A tyrosine on one helix of the target, a phage head morphogenesis domain-containing protein from Mycobacteriales, lay at the centre of the site, where two loops of a nanobody met. All structures and binding effects described here were computed, and none was measured.

Target: MTPGELAEQFELYVDQLGDKLSVALIAAYEQWQAGTLTTAEFEAVFIQLVGTMNAYARTGADWLGSVYLASTPKGTTLVTVAGETARLADAAATLVALLDTADDLKTQLDRIGRNEPTEAAQQQLVHTYNVHEVPGYRRRLNAGACELCVWLQKKHLDPEGIGYIYPTDKLMHRHTGCRCTPVPATRIERTAA

Starting nanobody: QVQLQESGGGLVQAGGSLRLSCAASGYSFSSLIMAWYRQAPGKEREFVAAILPAGATLYADSVKGRFTISRDNAKNTVYLQMNSLKPEDTAVYYCAAMEPAPFRLKDYWGQGTQVTVSS

Folding the sequences together gives this model.
């Protein structure tokens, strides 16, 4: 598998997760608006849907990274996220509190649904590389990368297009909606080109 | 792999009840999202109900309050209790599951069970 094939498979995977999660969250929101889902039911569904898709994202990302490294998945390579349920509960409460101003709450749910599993998958890839003692990684842009992601790759850290090389004990710089793929690279081999 | 087999369909009078079962074989049942879909003749397949690994449920508006999805992880089985049945509920009911797989989410479908509600 080439770095390009890794990035392509990562994009397909996180897009599939994001599509399914976004649709499900919006459906739950619409039922809550209609009064057929109570606030407590909506919050429970939100927390469990996002938590489940994040767990799926981590599992699939570990498999993807392990295949790329020609290694078998390890049961201890999955990221453990303390406080994720509490963080998701706070996000659900924030969404409910926005009800009177929520002309685009479906847009917010779509963004959450696409961002959560993508971030979980990105973190997991980096963790998988760390556990397999990969020396470093770099950002690879995906289709539709925003200007910030392009800038991080090209203008500030890498005028030759190689990109900043991260140690695997550090997370890639990201913003909400970032779909860039962490790709293995050698810290020592980074050049100003 | 996950294999799904539905049972419990049949003919029932309007206002009646049926309980559908879906037996799953394979591994990791407790981590699967399980769902029921249905398809009436000449219509697209539509969502009915889902149950998440941690137990939260979601229903289509047309069935909320009448249908109850549940799971028994010890028996690797998901159920759909259907009460106050209407002729509009007549369809083939499909059990579905979703799990992560290398490079994708993988969907599994049963063969379906016919539910016919007579007026």
């Amino acid at each position: 598998m080439t770095p390009g094939e890794l990035a392509e498979q990562f994009e397909l995977y996180v897009d599939q997760l994001g599509d399914k999660l976004s649709v499900a969250l919006i459906a739950a929101y619409e039922q809550w608006q209609a009064g057929t889902l109570t606030t407590a039911e909506f919050e429970a569904v939100f927390i469990q849907l996002v938590g489940t898709m994040n767990a799926y994202a981590r599992t699939g990302a570990d498999w993807l990274g392990s295949v790329y490294l020609a290694s078998t998945p390890k049961g201890t390579t999955l990221v453990t996220v303390a406080g994720e349920t509490a963080r998701l509960a706070d996000a659900a409460a924030t969404l409910v509190a926005l009800l009177d101003t929520a002309d685009d709450l479906k847009t917010q749910l779509d963004r959450i649904g696409r961002n959560e599993p993508t971030e979980a998958a990105q973190q997991q890839l980096v963790h998988t590389y760390n556990v397999h003692e990969v020396p470093g990684y770099r950002r690879r842009l995906n289709a539709g990368a925003c200007e910030l992601c392009v800038w991080l790759q090209k203008k500030h850290l890498d005028p030759e297009g190689i990109g900043y090389i991260y140690p695997t004990d550090k997370l890639m710089h990201r913003h909400t909606g970032c779909r860039c793929t962490p790709v293995p690279a050698t810290r020592i081999e980074r050049t100003a080109a | 792999q996950v294999q799904l087999q539905e049972s419990g369909g049949g003919l029932v009078q309007a206002g009646g009840s049926l309980r559908l079962s879906c037996a799953a074989s394979g591994y990791s049942f407790s981590s699967l999202i399980m769902a029921w879909y249905r398809q009436a003749p000449g219509k697209e397949r539509e969502f009915v109900a889902a149950i998440l690994p941690a137990g939260a449920t979601l229903y289509a508006d047309s069935v909320k309050g009448r249908f109850t999805i549940s799971r028994d992880n010890a028996k690797n089985t998901v159920y759909l209790q259907m009460n106050s049945l209407k002729p509009e509920d007549t369809a083939v009911y499909y059990c579905a599951a979703m799990e992560p797989a290398p490079f994708r989410l993988k969907d599994y479908w049963g063969q379906g069970t016919q539910v016919t509600v007579s007026s």

Numbering is sequential along each chain and follows no antibody scheme. In the starting model, the binder's CDR1 and CDR3 loops surrounded that tyrosine, target Y56, while CDR2 lay against target Q48 and the framework reached target T36 and E41. Each variant was compared with the working design, the best one up to that point.

## Variant 1: L105→W

Binder L105, in CDR3, nestled among target Q16, L17, K20 and Y56, with a backbone hydrogen bond to Q16. Tryptophan was predicted to impair binding severely and was dropped. No reliable pose emerged, but the indole was probably too large for this space between helices.

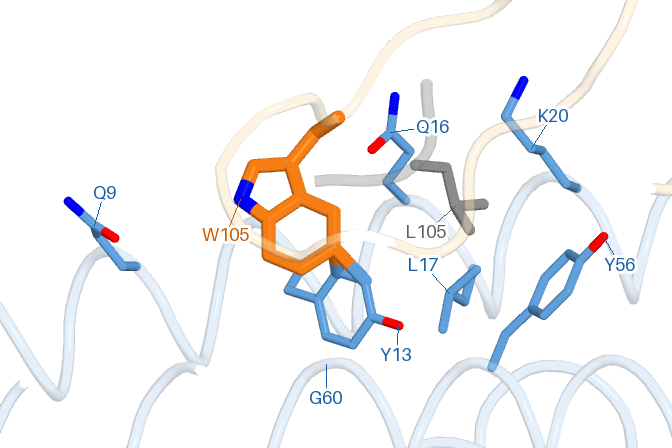
L105→W, with the old side chain gray, the new one orange and target residues, including Q16, L17, K20 and Y56, blue. In every panel, a dashed line is a polar contact in that particular model; some don't hold up in repeat predictions, and the text doesn't count them.

## Variant 2: A101→R + L105→F

In CDR3, A101 only grazed target Y13 and W63, while L105 sat between target L17 and Y56. The pair was set aside after a large predicted impairment of binding. Its placement was uncertain, and either the long, charged arginine or the rigid ring could have been responsible.

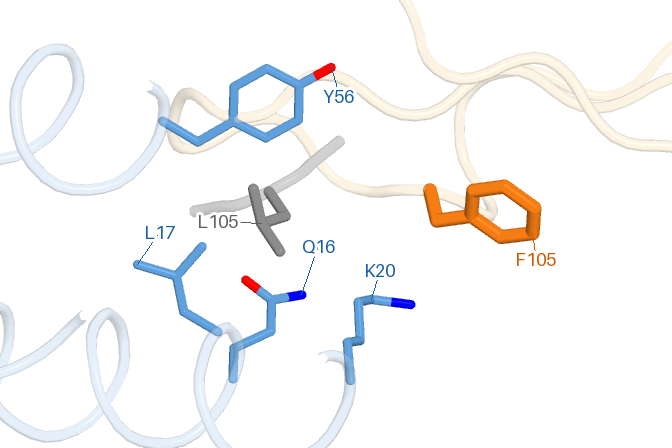
L105→F laid onto the earlier pose, beside target Q16, L17, K20 and Y56.

## Variant 3: I33→F + A56→T

I33 in CDR1 rested on target T52 and Y56, and A56 in CDR2 on target V45 and Q48. Together, the mutations were predicted to impair binding greatly and were not kept. The model gave no dependable contacts, though both enlarged side chains that may already have fitted closely.

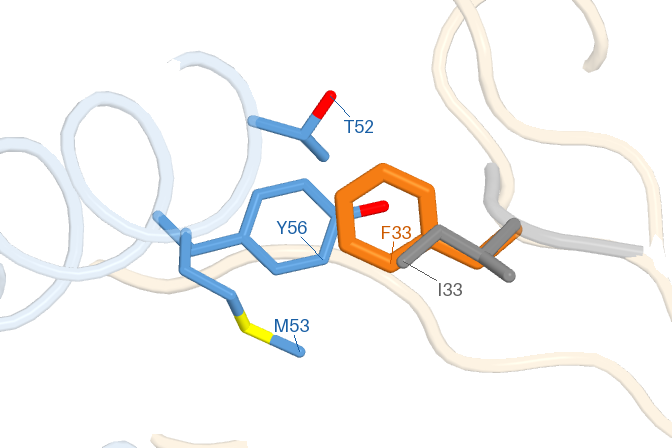
I33→F superimposed on the earlier pose, near target T52, M53 and Y56.

## Variant 4: A54→N + L58→F

Within CDR2, A54 leaned on target Q48, and L58 brushed target A28 and Q31. This combination was predicted to impair binding, so the working design stood. With no trustworthy pose, the contacts could not explain the loss.

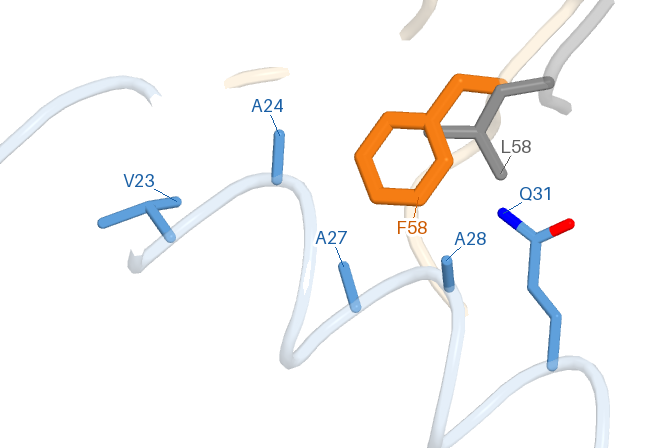
L58→F near target A24, A27, A28 and Q31.

## Variant 5: A56→S + M98→F

Binder A56 touched target V45 and Q48, while M98 in CDR3 lay along target K20 and made a backbone hydrogen bond to target Y56. Predicted binding was sharply impaired, and the variant was discarded. Its pose was unresolved. Serine may have suited the valine poorly, or phenylalanine may have lacked methionine's useful flexibility.

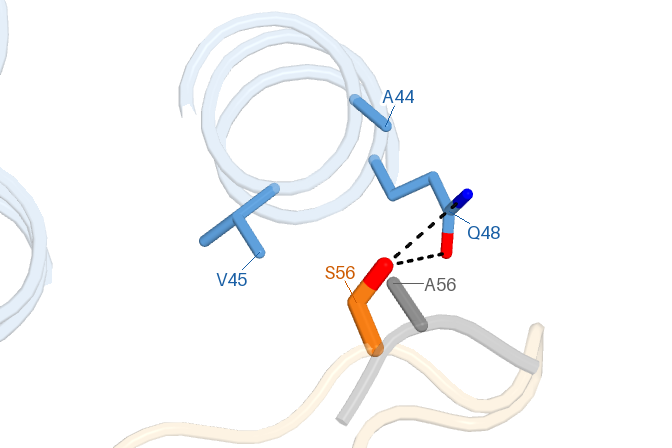
A56→S beside target A44, V45 and Q48.

## Variant 6: L52→H + A101→W

L52 in CDR2 pressed against target Q48 and L49, whereas binder A101 scarcely reached target Y13 and W63. The prediction was that these mutations would impair binding, and neither was retained. No clear pose resulted. A polar histidine facing leucine was one possible cost, and tryptophan's bulk another.

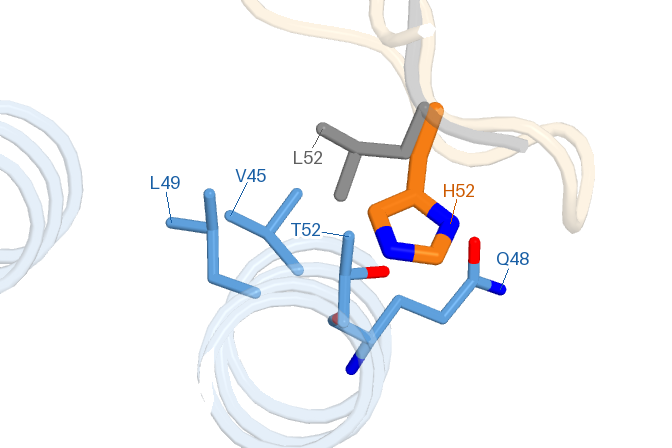
L52→H laid onto the earlier pose, with target V45, Q48, L49 and T52.

## Variant 7: S31→Y + P100→M

S31 in CDR1 formed a backbone hydrogen bond to target Y56, and P100 in CDR3 sat against target Y56 and T59. Replacing both was predicted to impair binding heavily, leaving the working design unchanged. The variant could not be placed reliably, perhaps because larger side chains crowded the target tyrosine.

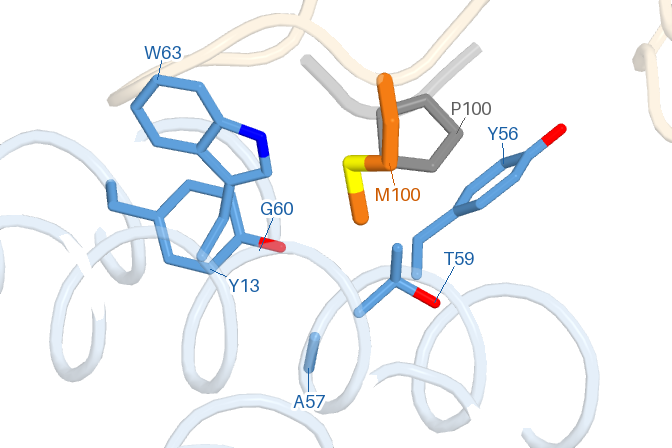
P100→M among target Y13, Y56, T59 and W63.

## Variant 8: L105→F

Here binder L105, which contacted target Q16, L17, K20 and Y56, was mutated alone. Phenylalanine was predicted to impair binding and was rejected. Like tryptophan, it yielded no convincing pose, suggesting that the space suited leucine better than an aromatic ring. The steeper loss in variant 2 hinted that A101→R had added its own cost.

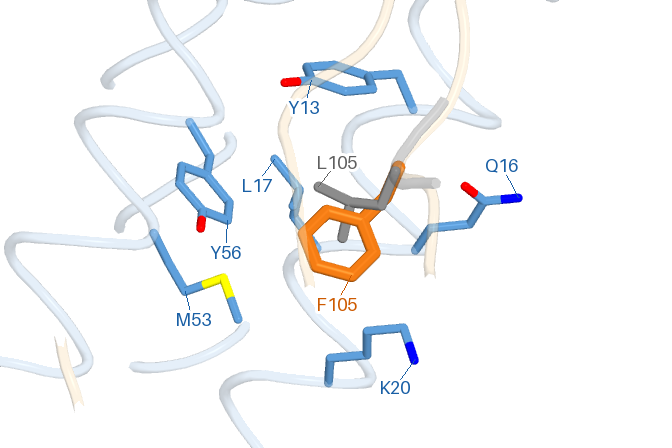
L105→F with target Q16, L17, K20, M53 and Y56.

## Variant 9: P100→R

The ring of binder P100 lay on target Y56 and T59. Arginine brought a large predicted impairment of binding, so proline stayed. The new contacts were uncertain, but a long, charged side chain plausibly fitted badly on this largely aromatic patch.

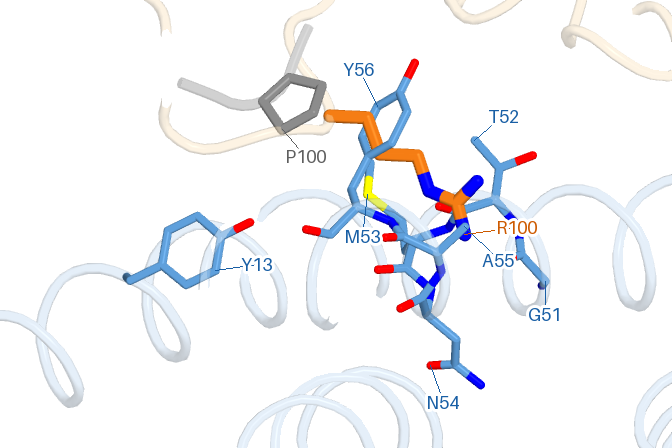
P100→R overlaid on the earlier pose, near target Y13, T52 and Y56.

## Variant 10: A56→T + M98→F

Binder A56 faced target V45 and Q48, and binder M98 met target K20 and Y56. This pairing was predicted to impair binding and was dropped. It gave no settled pose. M98→F, shared with variant 5, was a suspect, but both variants also replaced the alanine, so the cause remained open.

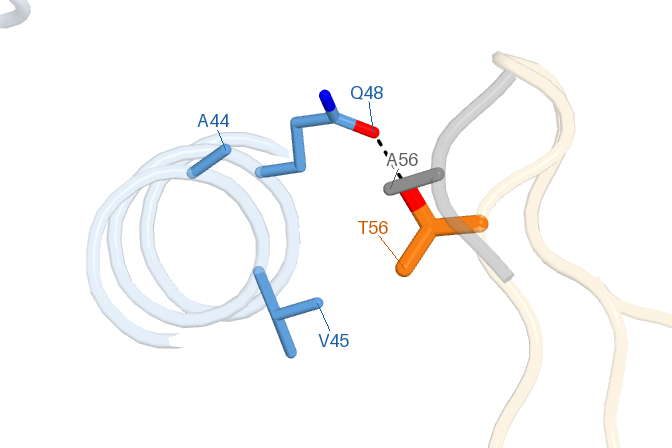
A56→T next to target A44, V45 and Q48.

## Variant 11: A54→H

A54 in CDR2 touched only target Q48. Histidine left predicted binding essentially unchanged and was not adopted. It kept the contact with Q48. Elsewhere, binder M98 gained packing against target Y56, and binder D61 lost its hydrogen bond to target T36. The position seemed to have room for a ring without profiting from it.

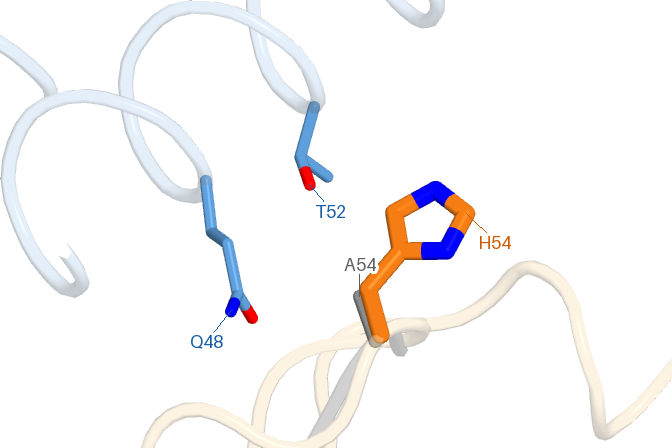
A54→H beside target Q48 and T52.

## Variant 12: F103→D + D107→N

In CDR3, F103 lay among target M1, Q9, L64 and V67, and D107 formed a salt bridge with target K20. The mutations were predicted to impair binding severely and were discarded. No credible pose was found. One put a charge on a mostly hydrophobic patch and the other neutralized the lysine's partner, so either could have hurt.

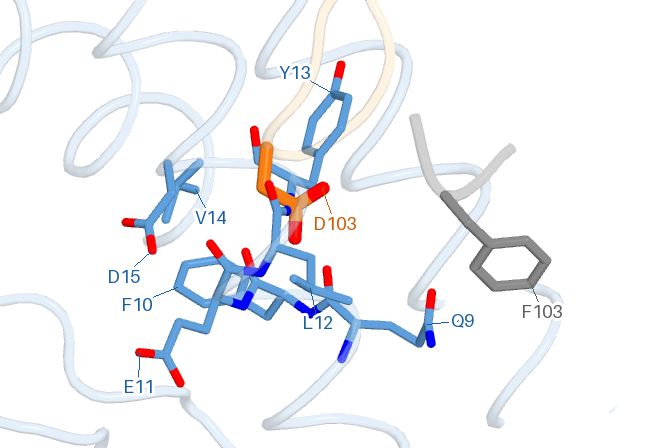
F103→D laid onto the earlier pose, near target Q9, F10 and Y13.

## Variant 13: P100→G + D107→E

Binder P100 rested on target Y56 and T59, while binder D107 paired with target K20. This variant was predicted to improve binding and became the working design.

E107 kept the salt bridge, and G100 only skimmed target Y13 and Y56. Binder A101 gained a backbone hydrogen bond to target Y13, binder F103 shifted from target M1 and V67 to L6 and F10, and binder M98 lost its packing on target K20. Glutamate's longer reach or a resettled loop might have helped, but neither mutation was tested alone.

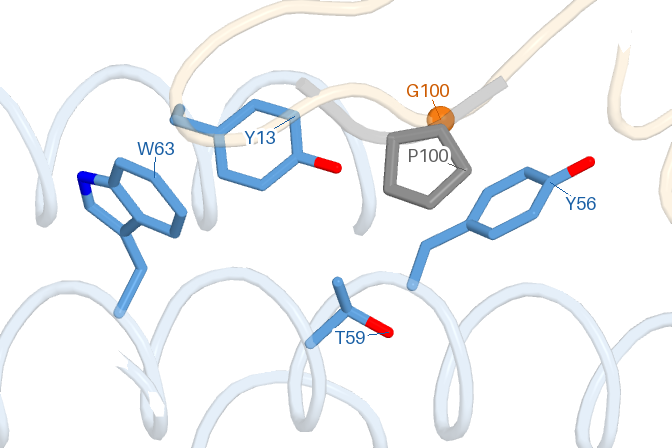
P100→G with target Y13, Y56, T59 and W63.

## Variant 14: A56→F

Binder A56 sat close to target V45 and Q48, with a backbone hydrogen bond to the latter. Phenylalanine greatly impaired predicted binding, and alanine was retained. The pose was unreliable. Together with the serine and threonine variants, this suggested room for little more than a methyl group.

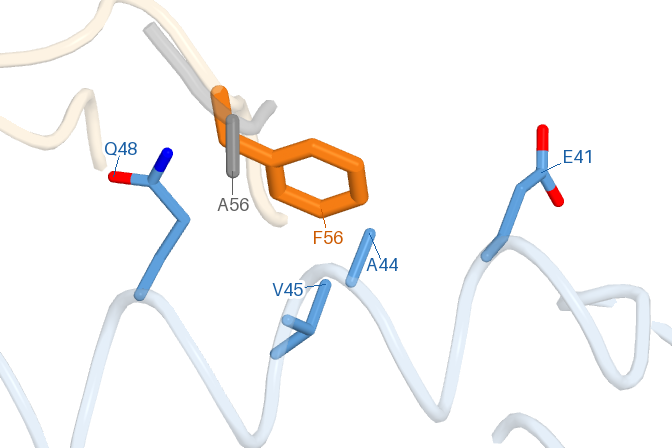
A56→F near target E41, A44, V45 and Q48.

## Variant 15: G100→F + F103→P

Binder G100 lightly touched target Y13 and Y56, and binder F103 lay against target L6, F10 and L64. A large impairment of binding was predicted, and neither mutation was kept. Contacts could not be assigned with confidence. Proline may have removed a hydrophobic anchor and bent the loop, while phenylalanine may have overfilled position 100.

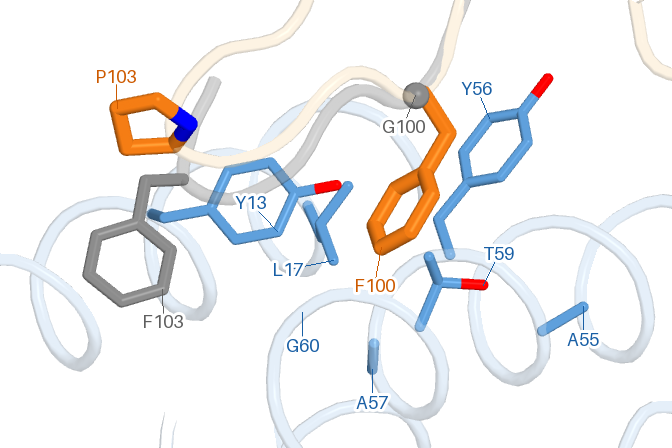
G100→F + F103→P superimposed on the earlier pose, with target Y13, L17, Y56 and T59.

## Variant 16: G100→F + L105→F

Binder G100 made only glancing contact with target Y13 and Y56, whereas binder L105 fitted against target Q16, L17, K20 and Y56. The two rings were predicted to impair binding strongly, so the working design stood. No firm pose emerged. L105→F had already been unfavorable alone, and bulk at position 100 probably compounded it.

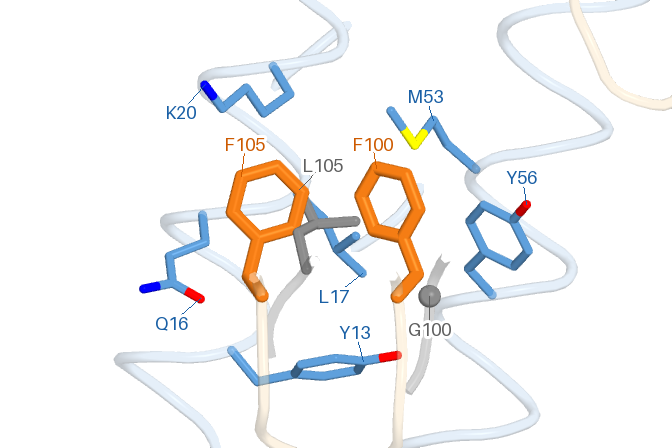
G100→F + L105→F among target Y13, Q16, L17, K20 and Y56.

## Variant 17: S31→I + G100→P

Binder S31 held a backbone hydrogen bond to target Y56, and binder G100 hardly met target Y13 and Y56. These mutations were predicted to improve binding greatly, and both joined E107 in the working design.

I31 kept the hydrogen bond, while the restored P100 and binder I33 packed against target Y56. Binder M98 regained target K20, and binder D61 hydrogen-bonded to target Q31. Binder A101 lost its bond to target Y13, and binder F103 its contact with target L6. Proline may have stiffened the loop, and isoleucine may have added useful hydrophobic surface, though their shares could not be separated. The result also cast doubt on glycine as the source of the gain in variant 13.

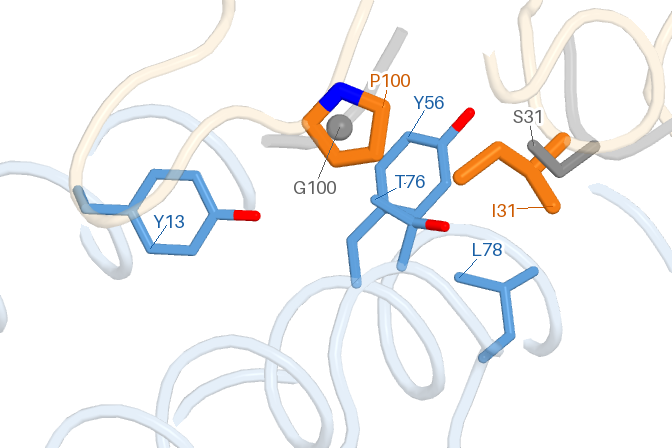
S31→I + G100→P with target Y13, Y56, T76 and L78.

## Variant 18: E99→G

E99 in CDR3 had no lasting contact with the target. Glycine was predicted to improve binding and was carried forward. G99 merely brushed target Y56, so direct contacts did not explain the gain. Removing an unpaired charge or freeing the backbone beside P100 might have helped the loop settle.

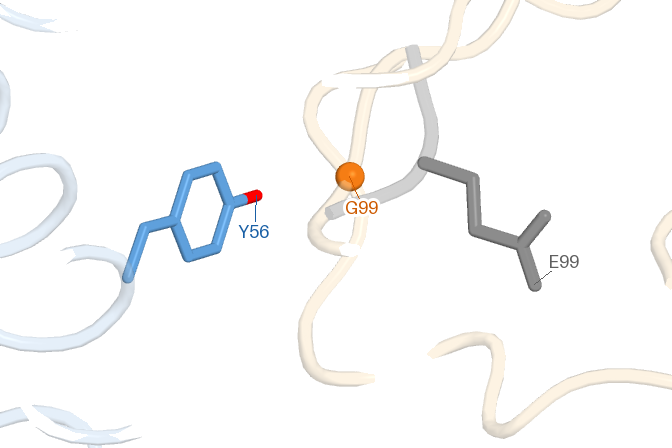
E99→G beside target Y56.

## The resulting design

The best design overall carried S31→I + E99→G + D107→E and was predicted to bind far better than the starting nanobody.

Final nanobody: QVQLQESGGGLVQAGGSLRLSCAASGYSFSILIMAWYRQAPGKEREFVAAILPAGATLYADSVKGRFTISRDNAKNTVYLQMNSLKPEDTAVYYCAAMGPAPFRLKEYWGQGTQVTVSS

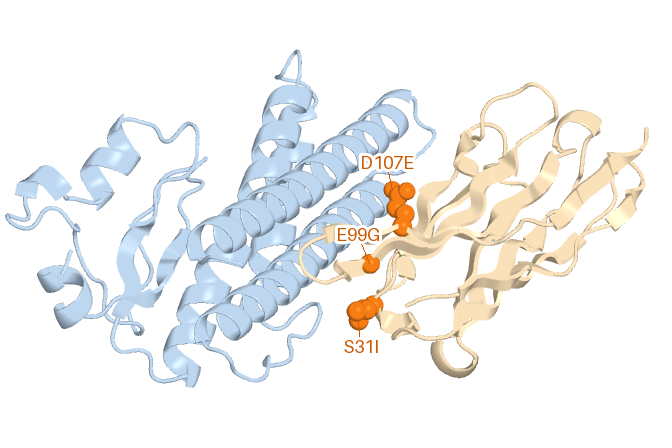
The whole final complex, with the target pale blue, the binder pale orange and side chains that differ from the start as orange spheres.

## What the predictions favored

The preferred binder surrounded target Y56 with backbone hydrogen bonds from positions 31, 33 and 98 and packing from P100 and L105. Moderately sized nonpolar side chains suited this core, with binder I31 reaching target L78 and binder I33 resting on target T52. In CDR3, the predictions also favored glycine at 99, phenylalanine at 103 against target L6 and L64, and an acidic residue at 107 to pair with target K20.

In CDR2, the best design kept leucine at 52 and a small alanine at 56 along the target helix bearing V45, Q48 and L49, while position 54 had tolerated histidine. Framework residues D61 and K64 supplied polar contacts around target Q31, T36 and E41, but were never varied.

The clearest things to avoid in the binder were aromatic rings at 56 and 105 and arginine at 100. Other bulky residues at 100, phenylalanine at 33 or 98, and loss of F103 were also disfavored, though that evidence came only from paired mutations.